Scientist: The target is the molybdopterin synthase sulfur carrier subunit from Bacillales: MIKVLFFAHVKEKAGVYEASIDQNLMTVAQIRAYLKTTYEIGESDRVMIAVNEMYADDRREVRSGDVVAVIPPVSGG

The starting binder is a nanobody: QLQLVESGGGLVQAGGSMRLSCAASRNIEDDVLGWHRQAPGKQRELVAKISGIATAYADSVKGRFTISRDNTKNTVYLQMNSLKVEDTAVYYCAADDRPIDTTYWGQGTQVTVSS

Backbone model:
């Protein structure tokens, strides 16, 4: 299973602290599609995705046992 | 149009188990499905959500409740184990139809957990 953790304002929008995806392999792009479909967390939310505590681009592979963090953007200033 | 009908609620002792069912009037394979609850004097809260192969649970029920579905029966379930008095609420089934940006709600089923 892939674990997804929601932080700060993203947690409030999702309504949950975490989700579980029963998949052996996904890309970060597919994770973003799941976020859009399920929680309406899309491009306007500008969330950052980290895989096992390292920021990752959309092509990064995510495997069963990995932890994905969904982090709101850091505001300047 | 989508109609949702909950069933399976009732009275149960603390520590007990109960399974809620939600029958849909059409195929729900592509919908985002969930269970919400509203306790007396409180706001309605998300309990569990299922979208494709992904599930999410409220912290208060994680490890005790399981959401599942049977697409051949157009039915979503909530298995509730280790029930607590705090779980007493009206439980609502919800379906989000993303193409038309519409959420459908059932009428609710009462769950009462006695000590």
């Amino acid at each position: 299973m892939i674990k997804v953790l929601f932080f700060a304002h993203v947690k409030e929008k999702a309504g949950v602290y975490e989700a579980s995806i029963d998949q052996n392999l996904m890309t970060v792009a597919q994770i973003r599609a799941y976020l859009k479909t399920t929680y309406e967390i899309g491009e306007s939310d500008r969330v950052m995705i980290a895989v096992n505590e390292m920021y990752a681009d959309d092509r990064r592979e995510v495997r069963s046992g990995d932890v994905v963090a969904v982090i709101p953007p850091v505001s300047g200033g | 149009q989508l109609q949702l009908v909950e069933s399976g609620g009732g009275l149960v002792q603390a520590g007990g188990s109960m399974r809620l069912s939600c029958a849909a009037s059409r195929n729900i394979e592509d919908d985002v499905l969930g269970w919400h609850r509203q306790a007396p004097g409180k706001q309605r809260e998300l309990v569990a959500k299922i979208s494709g192969i992904a599930t999410a649970y409220a912290d208060s029920v994680k490890g005790r409740f399981t959401i599942s579905r049977d697409n051949t029966k157009n039915t979503v379930y909530l298995q509730m184990n280790s029930l607590k008095v705090e779980d007493t609420a009206v439980y609502y089934c919800a379906a989000d139809d993303r193409p038309i940006d519409t959420t459908y709600w059932g009428q609710g089923t009462q769950v009462t957990v006695s000590s």

Where do they meet?

Colleague: Numbering each chain sequentially, without an antibody scheme, the binder's CDR2 runs along the target's Glu18 to Ile21 strand, making backbone hydrogen bonds with Ser20 and nearby Asp22. It also meets the target helix bearing Tyr34, Thr37 and Thr38, as do CDR1 and CDR3. These structures and all binding effects are model predictions, so experiments might disagree.

Scientist: Does the binder replacement Tyr57→Leu impair binding?

Colleague: No, predicted binding improves greatly, and this becomes the baseline. In CDR2, Tyr57 only grazes the target's Val16 and Glu18, whereas Leu57 forms backbone-to-backbone hydrogen bonds with Tyr17 and Glu18. The smaller side chain may let the chains settle together, although binder Lys49 loses its packing on target Thr38, and binder Lys62 its salt bridge to Glu18.

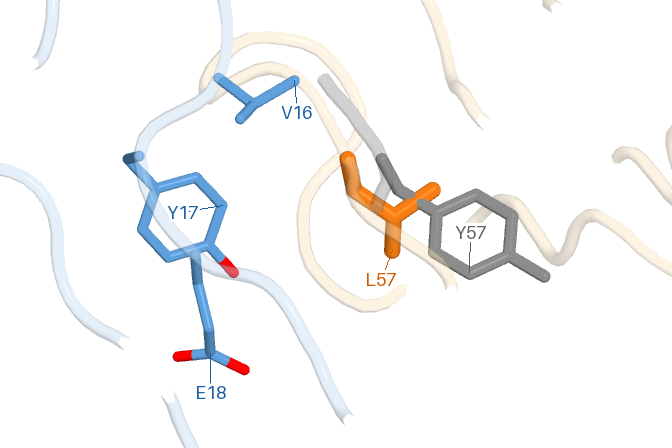
Tyr57→Leu, with the old side chain gray, the new one orange, and target Val16, Tyr17 and Glu18 blue. The close-ups each come from a single predicted structure, whose polar contacts are dashed; the text goes by what most predictions agree on, which may be fewer bonds.

Scientist: Tell me whether Ser51→His binds better or worse than the baseline.

Colleague: Neither; predicted binding is about equal, so serine stays. Both CDR2 residues rest against target Thr38 and hydrogen-bond to it. Histidine also reaches Thr37, and binder Lys49 regains its Thr38 packing, without evident benefit.

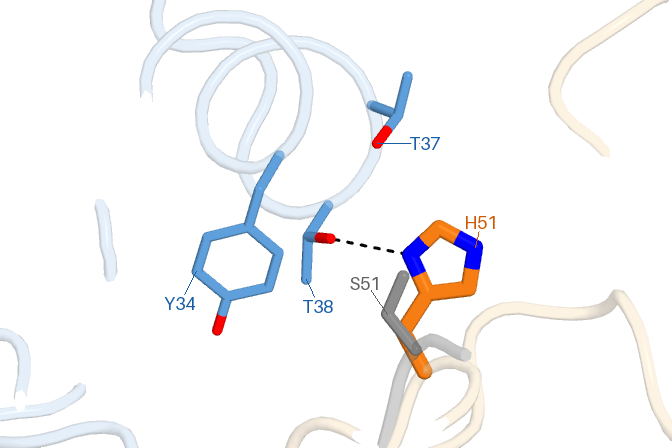
Ser51→His beside target Tyr34, Thr37 and Thr38.

Scientist: Does Ala54→Gly leave the target bound more firmly?

Colleague: No, less firmly in the prediction. This CDR2 alanine nestles against target Ile21 and Tyr34, while glycine only skims Ser20, Ile21 and Asp22. Losing the methyl group probably costs more here than is recovered by binder Ile53 reaching Tyr34 and Lys62 regaining its salt bridge.

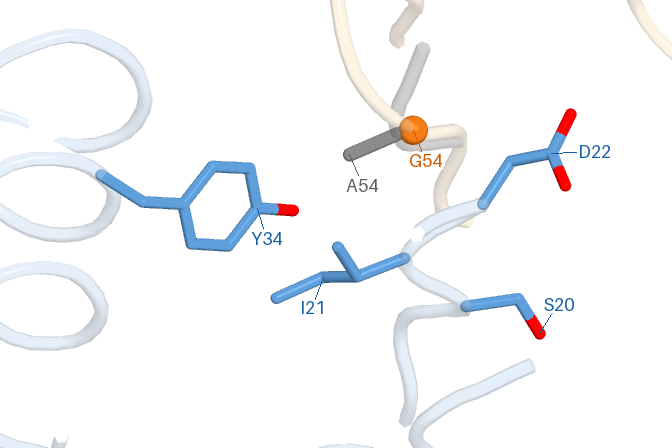
Ala54→Gly with target Ser20, Ile21, Asp22 and Tyr34.

Scientist: Could Ala56→Lys boost binding?

Colleague: No, it is expected to reduce binding sharply. Ala56 in CDR2 sits against the target's Val16 and Ala19, and with lysine no reliable bound arrangement emerges. A long, charged side chain presumably cannot fit that snug, nonpolar spot.

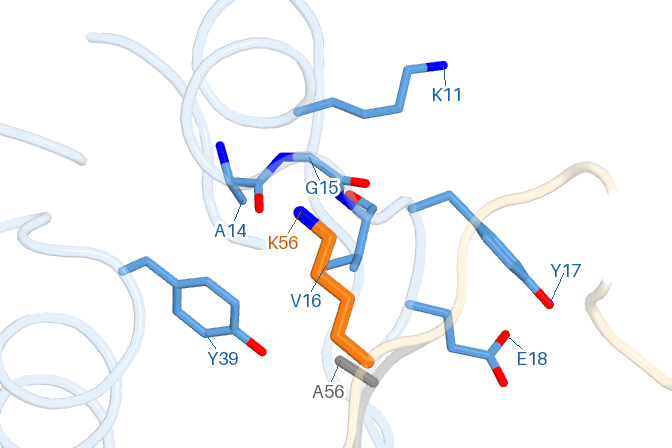
Ala56→Lys laid onto the baseline's pose, near target Val16, Tyr17, Glu18 and Tyr39.

Scientist: Is Ser51→Ala bad news for binding?

Colleague: Yes, very bad news by prediction, and the binder can no longer be placed with confidence. Alanine lacks serine's hydroxyl, which suggests that the hydrogen bond to target Thr38, preserved by histidine, matters.

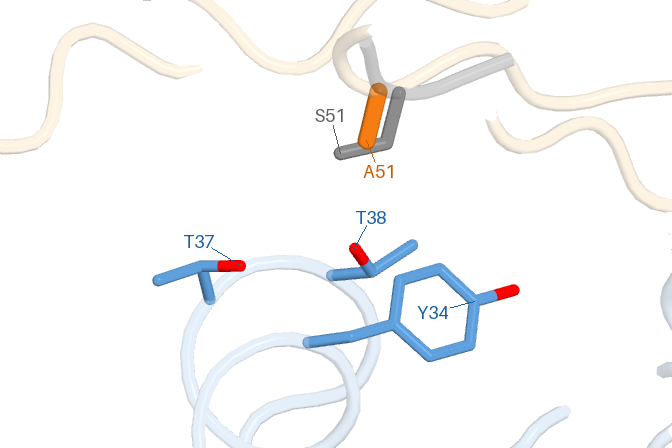
Ser51→Ala beside target Tyr34, Thr37 and Thr38.

Scientist: Does Ala58→His impair binding?

Colleague: Yes, modelled binding is impaired. Ala58 in CDR2 lightly brushes the target's Gly15, Val16 and Tyr17 loop. Histidine brushes just Gly15 and Val16, while binder Arg98 gains packing on target Thr37. These small shifts don't explain the decline.

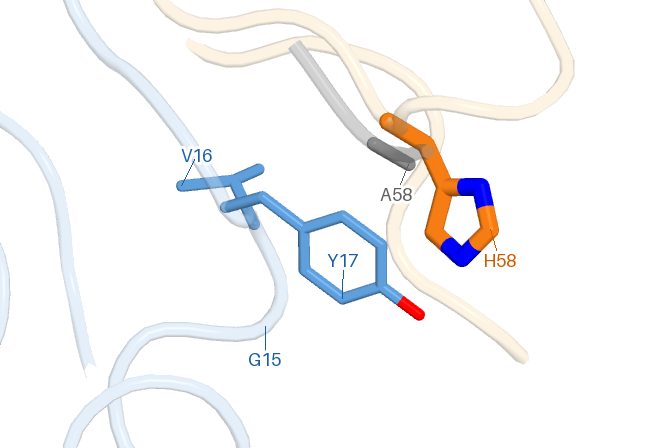
Ala58→His near target Gly15, Val16 and Tyr17.

Scientist: Tell me whether Leu57→Tyr/Thr103→Ile binds better or worse than the baseline.

Colleague: Far worse, according to the prediction, with no dependable placement. Thr103 in CDR3 has no lasting target contact in the baseline, and its replacement isn't tested alone. Restoring Tyr57 undoes the first trial's large gain, which could be explanation enough.

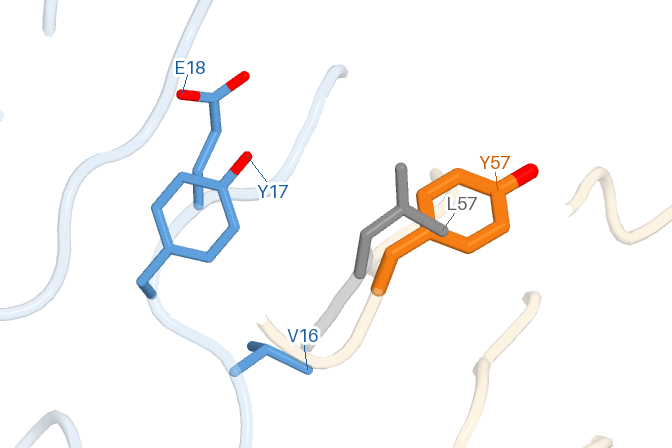
Leu57→Tyr with target Val16, Tyr17 and Glu18.

Scientist: I'm curious whether Ala54→Val/Ala56→Pro holds the target more firmly.

Colleague: No, much less firmly as modelled, and the bound arrangement is uncertain. Both alanines fit closely against the target. Branched valine may crowd its Ile21 and Tyr34, or proline may distort the backbone beside Val16 and Ala19, but this trial can't separate them.

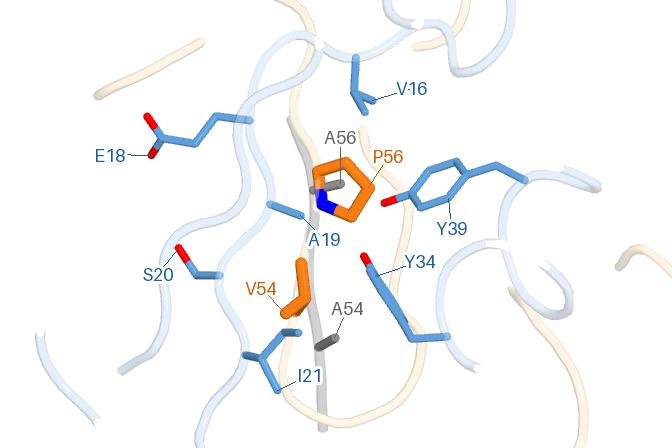
Ala54→Val/Ala56→Pro laid onto the baseline's pose, near target Val16, Ala19, Ile21 and Tyr34.

Scientist: Could Ile53→Pro strengthen binding?

Colleague: Yes, it is predicted to, and Pro53 joins Leu57 in the baseline. This CDR2 position keeps its backbone hydrogen bond with target Asp22 and its packing on Gln23, and now also lies against Asp22. Proline can still accept a hydrogen bond through its carbonyl, and its ring may hold the loop in a suitable shape.

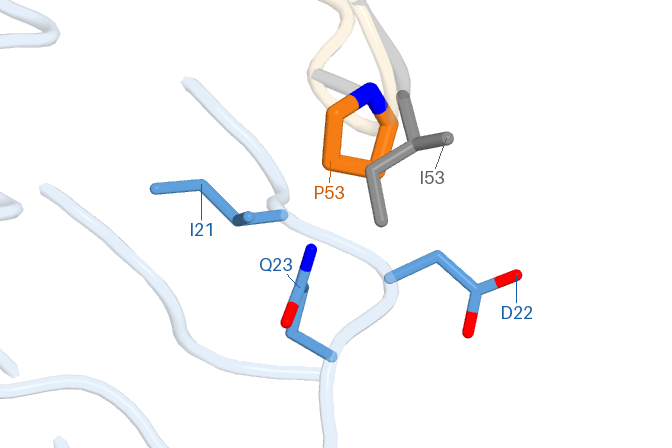
Ile53→Pro beside target Ile21, Asp22 and Gln23.

Scientist: Is Ser51→His/Ala54→Gly bad news for binding?

Colleague: No, it's good news for predicted binding, and both enter the baseline. His51 keeps the hydrogen bond to target Thr38, packs against Tyr34, Thr37 and Thr38, and adds a backbone hydrogen bond to Tyr34. Gly54 trades alanine's packing for its own backbone hydrogen bond to Tyr34. Elsewhere in the binder, Lys62 leaves target Tyr17 and regains the Glu18 salt bridge, Val32 loses its packing on target Thr37, and Leu57 loses its backbone bond to Glu18.

Neither replacement helps singly in the earlier trials, so glycine may give histidine room to settle against the helix. Pro53 is also present now, though, and may contribute.

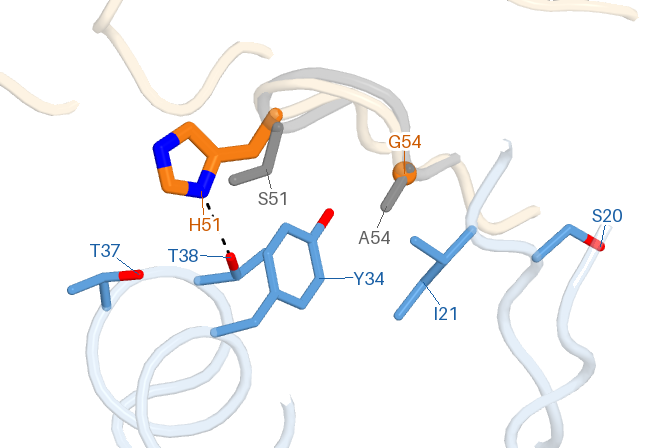
Ser51→His/Ala54→Gly with target Ser20, Ile21, Tyr34, Thr37 and Thr38.

Scientist: Does His51→Tyr/Leu57→Tyr impair binding?

Colleague: Yes, computed binding weakens, even though binder Val32 and Arg98 gain packing on target Thr37. Tyr51 retains histidine's helix contacts except the hydrogen bond to Thr38. Tyr57, like leucine in this baseline, merely grazes target Val16 and Glu18. The missing bond is a plausible cause, but either replacement could be responsible.

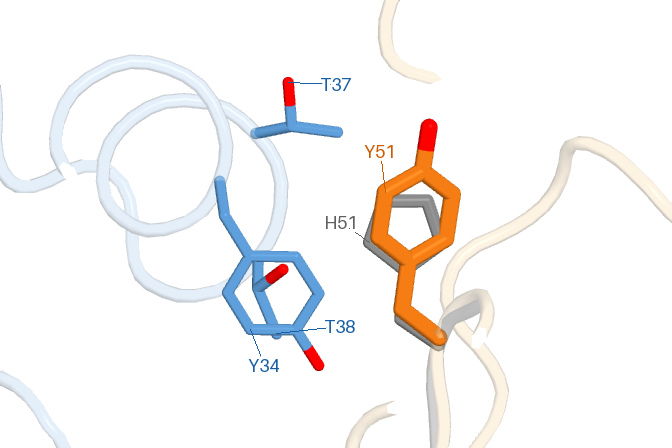
His51→Tyr beside target Tyr34, Thr37 and Thr38.

Scientist: Tell me whether Ile28→Val makes binding better or worse.

Colleague: Neither; it looks about equal in the model, and the baseline stands. This CDR1 position makes no sustained target contact with either residue, so trimming a carbon probably goes unnoticed at the interface.

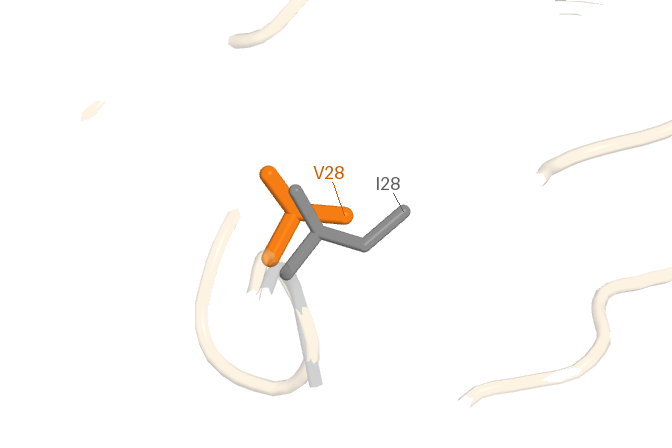
Ile28→Val, with no target residue near enough to draw.

Scientist: Does Pro53→Phe leave the target bound more firmly?

Colleague: No, less firmly, the prediction says. Phenylalanine keeps the backbone bond with target Asp22 and the Gln23 contact, but leans on Asp22 instead of Ile21, and binder His51 stops packing against target Tyr34. Exchanging proline's constraint for a bulky ring may unsettle the neighboring loop residues.

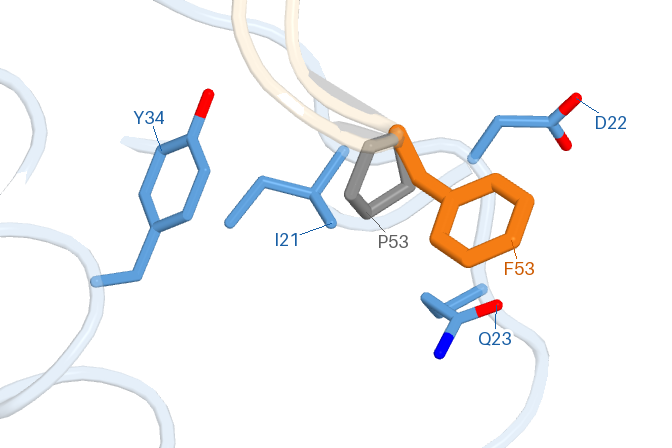
Pro53→Phe with target Ile21, Asp22, Gln23 and Tyr34.

Scientist: Could Asp31→Phe boost binding?

Colleague: No, binding is expected to stay level, so Asp31 remains. Neither side chain at this CDR1 position engages the target consistently, so the added hydrophobic surface apparently finds no partner.

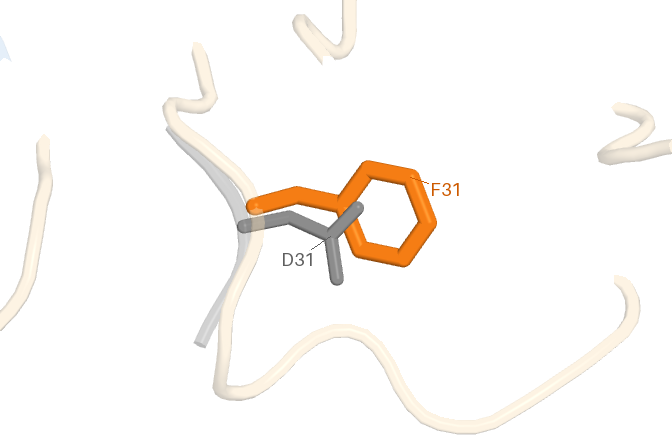
Asp31→Phe, with no target residue near enough to draw.

Scientist: Is Pro53→Leu/Ala56→Val bad news for binding?

Colleague: Yes, predicted binding falls steeply, leaving no trustworthy pose to inspect. Leucine removes proline's restraint beside target Asp22, and valine adds bulk where alanine meets target Val16 and Ala19. Either would fit earlier trials, but their shares are unknown.

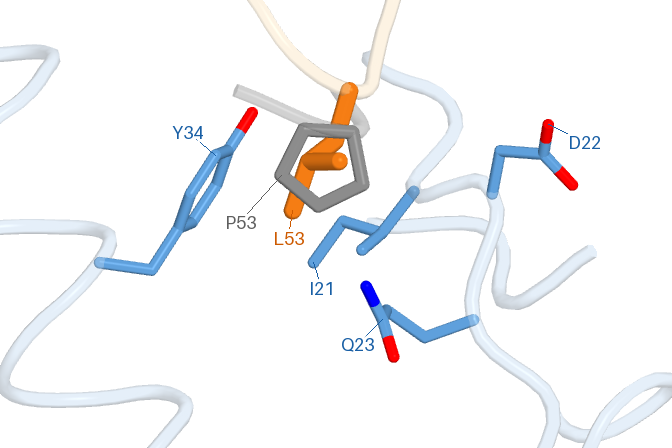
Pro53→Leu with target Ile21, Asp22, Gln23 and Tyr34.

Scientist: Does Arg98→Ser impair binding?

Colleague: No; predicted binding is left intact, and the baseline is unchanged. In the starting design, this CDR3 arginine hydrogen-bonds to the backbone of target Thr37 and Thr38 and forms a salt bridge with Glu40. In the baseline it only brushes Thr37, so little seems lost when serine makes no stable contact.

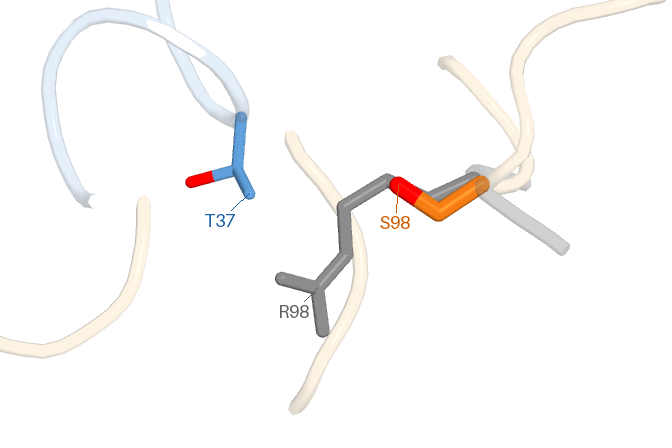
Arg98→Ser near target Thr37.

Scientist: Which design comes out best overall?

Colleague: The one carrying Ser51→His/Ile53→Pro/Ala54→Gly/Tyr57→Leu, all in CDR2. It is predicted to bind far better than the starting nanobody, with a confidently modelled interface. Its sequence is: QLQLVESGGGLVQAGGSMRLSCAASRNIEDDVLGWHRQAPGKQRELVAKIHGPGTALADSVKGRFTISRDNTKNTVYLQMNSLKVEDTAVYYCAADDRPIDTTYWGQGTQVTVSS

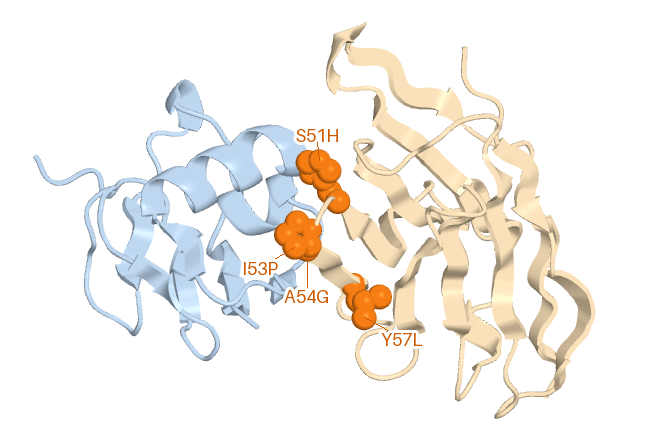
The whole final complex, with the target pale blue, the binder pale orange and side chains that differ from the start as orange spheres.

Scientist: So what does this target want from a binder?

Colleague: The predictions favor a CDR2 that fits closely along the target's strand while reaching its helix. Binder Pro53 and Thr55 supply backbone bonds to target Asp22 and Ser20, and proline does better at 53 than isoleucine or phenylalanine. Position 51 appears to need a hydrogen bond to target Thr38, best supplied by histidine when Gly54 and Pro53 accompany it. Small alanine suits position 56, against target Val16 and Ala19. Leucine is favored over tyrosine at 57, though its light final contacts don't show why.

Around that core, binder Val32 and Lys49 meet the helix, while framework Leu46, Asp59 and Lys62 cover the target's Gly15 to Glu18, although no trial replaces them. The replacements tried at binder positions 28, 31 and 98 make little difference. The predictions argue against alanine at 51, glycine at 54 on its own, histidine at 58, and larger residues at 56, where lysine gives the clearest evidence.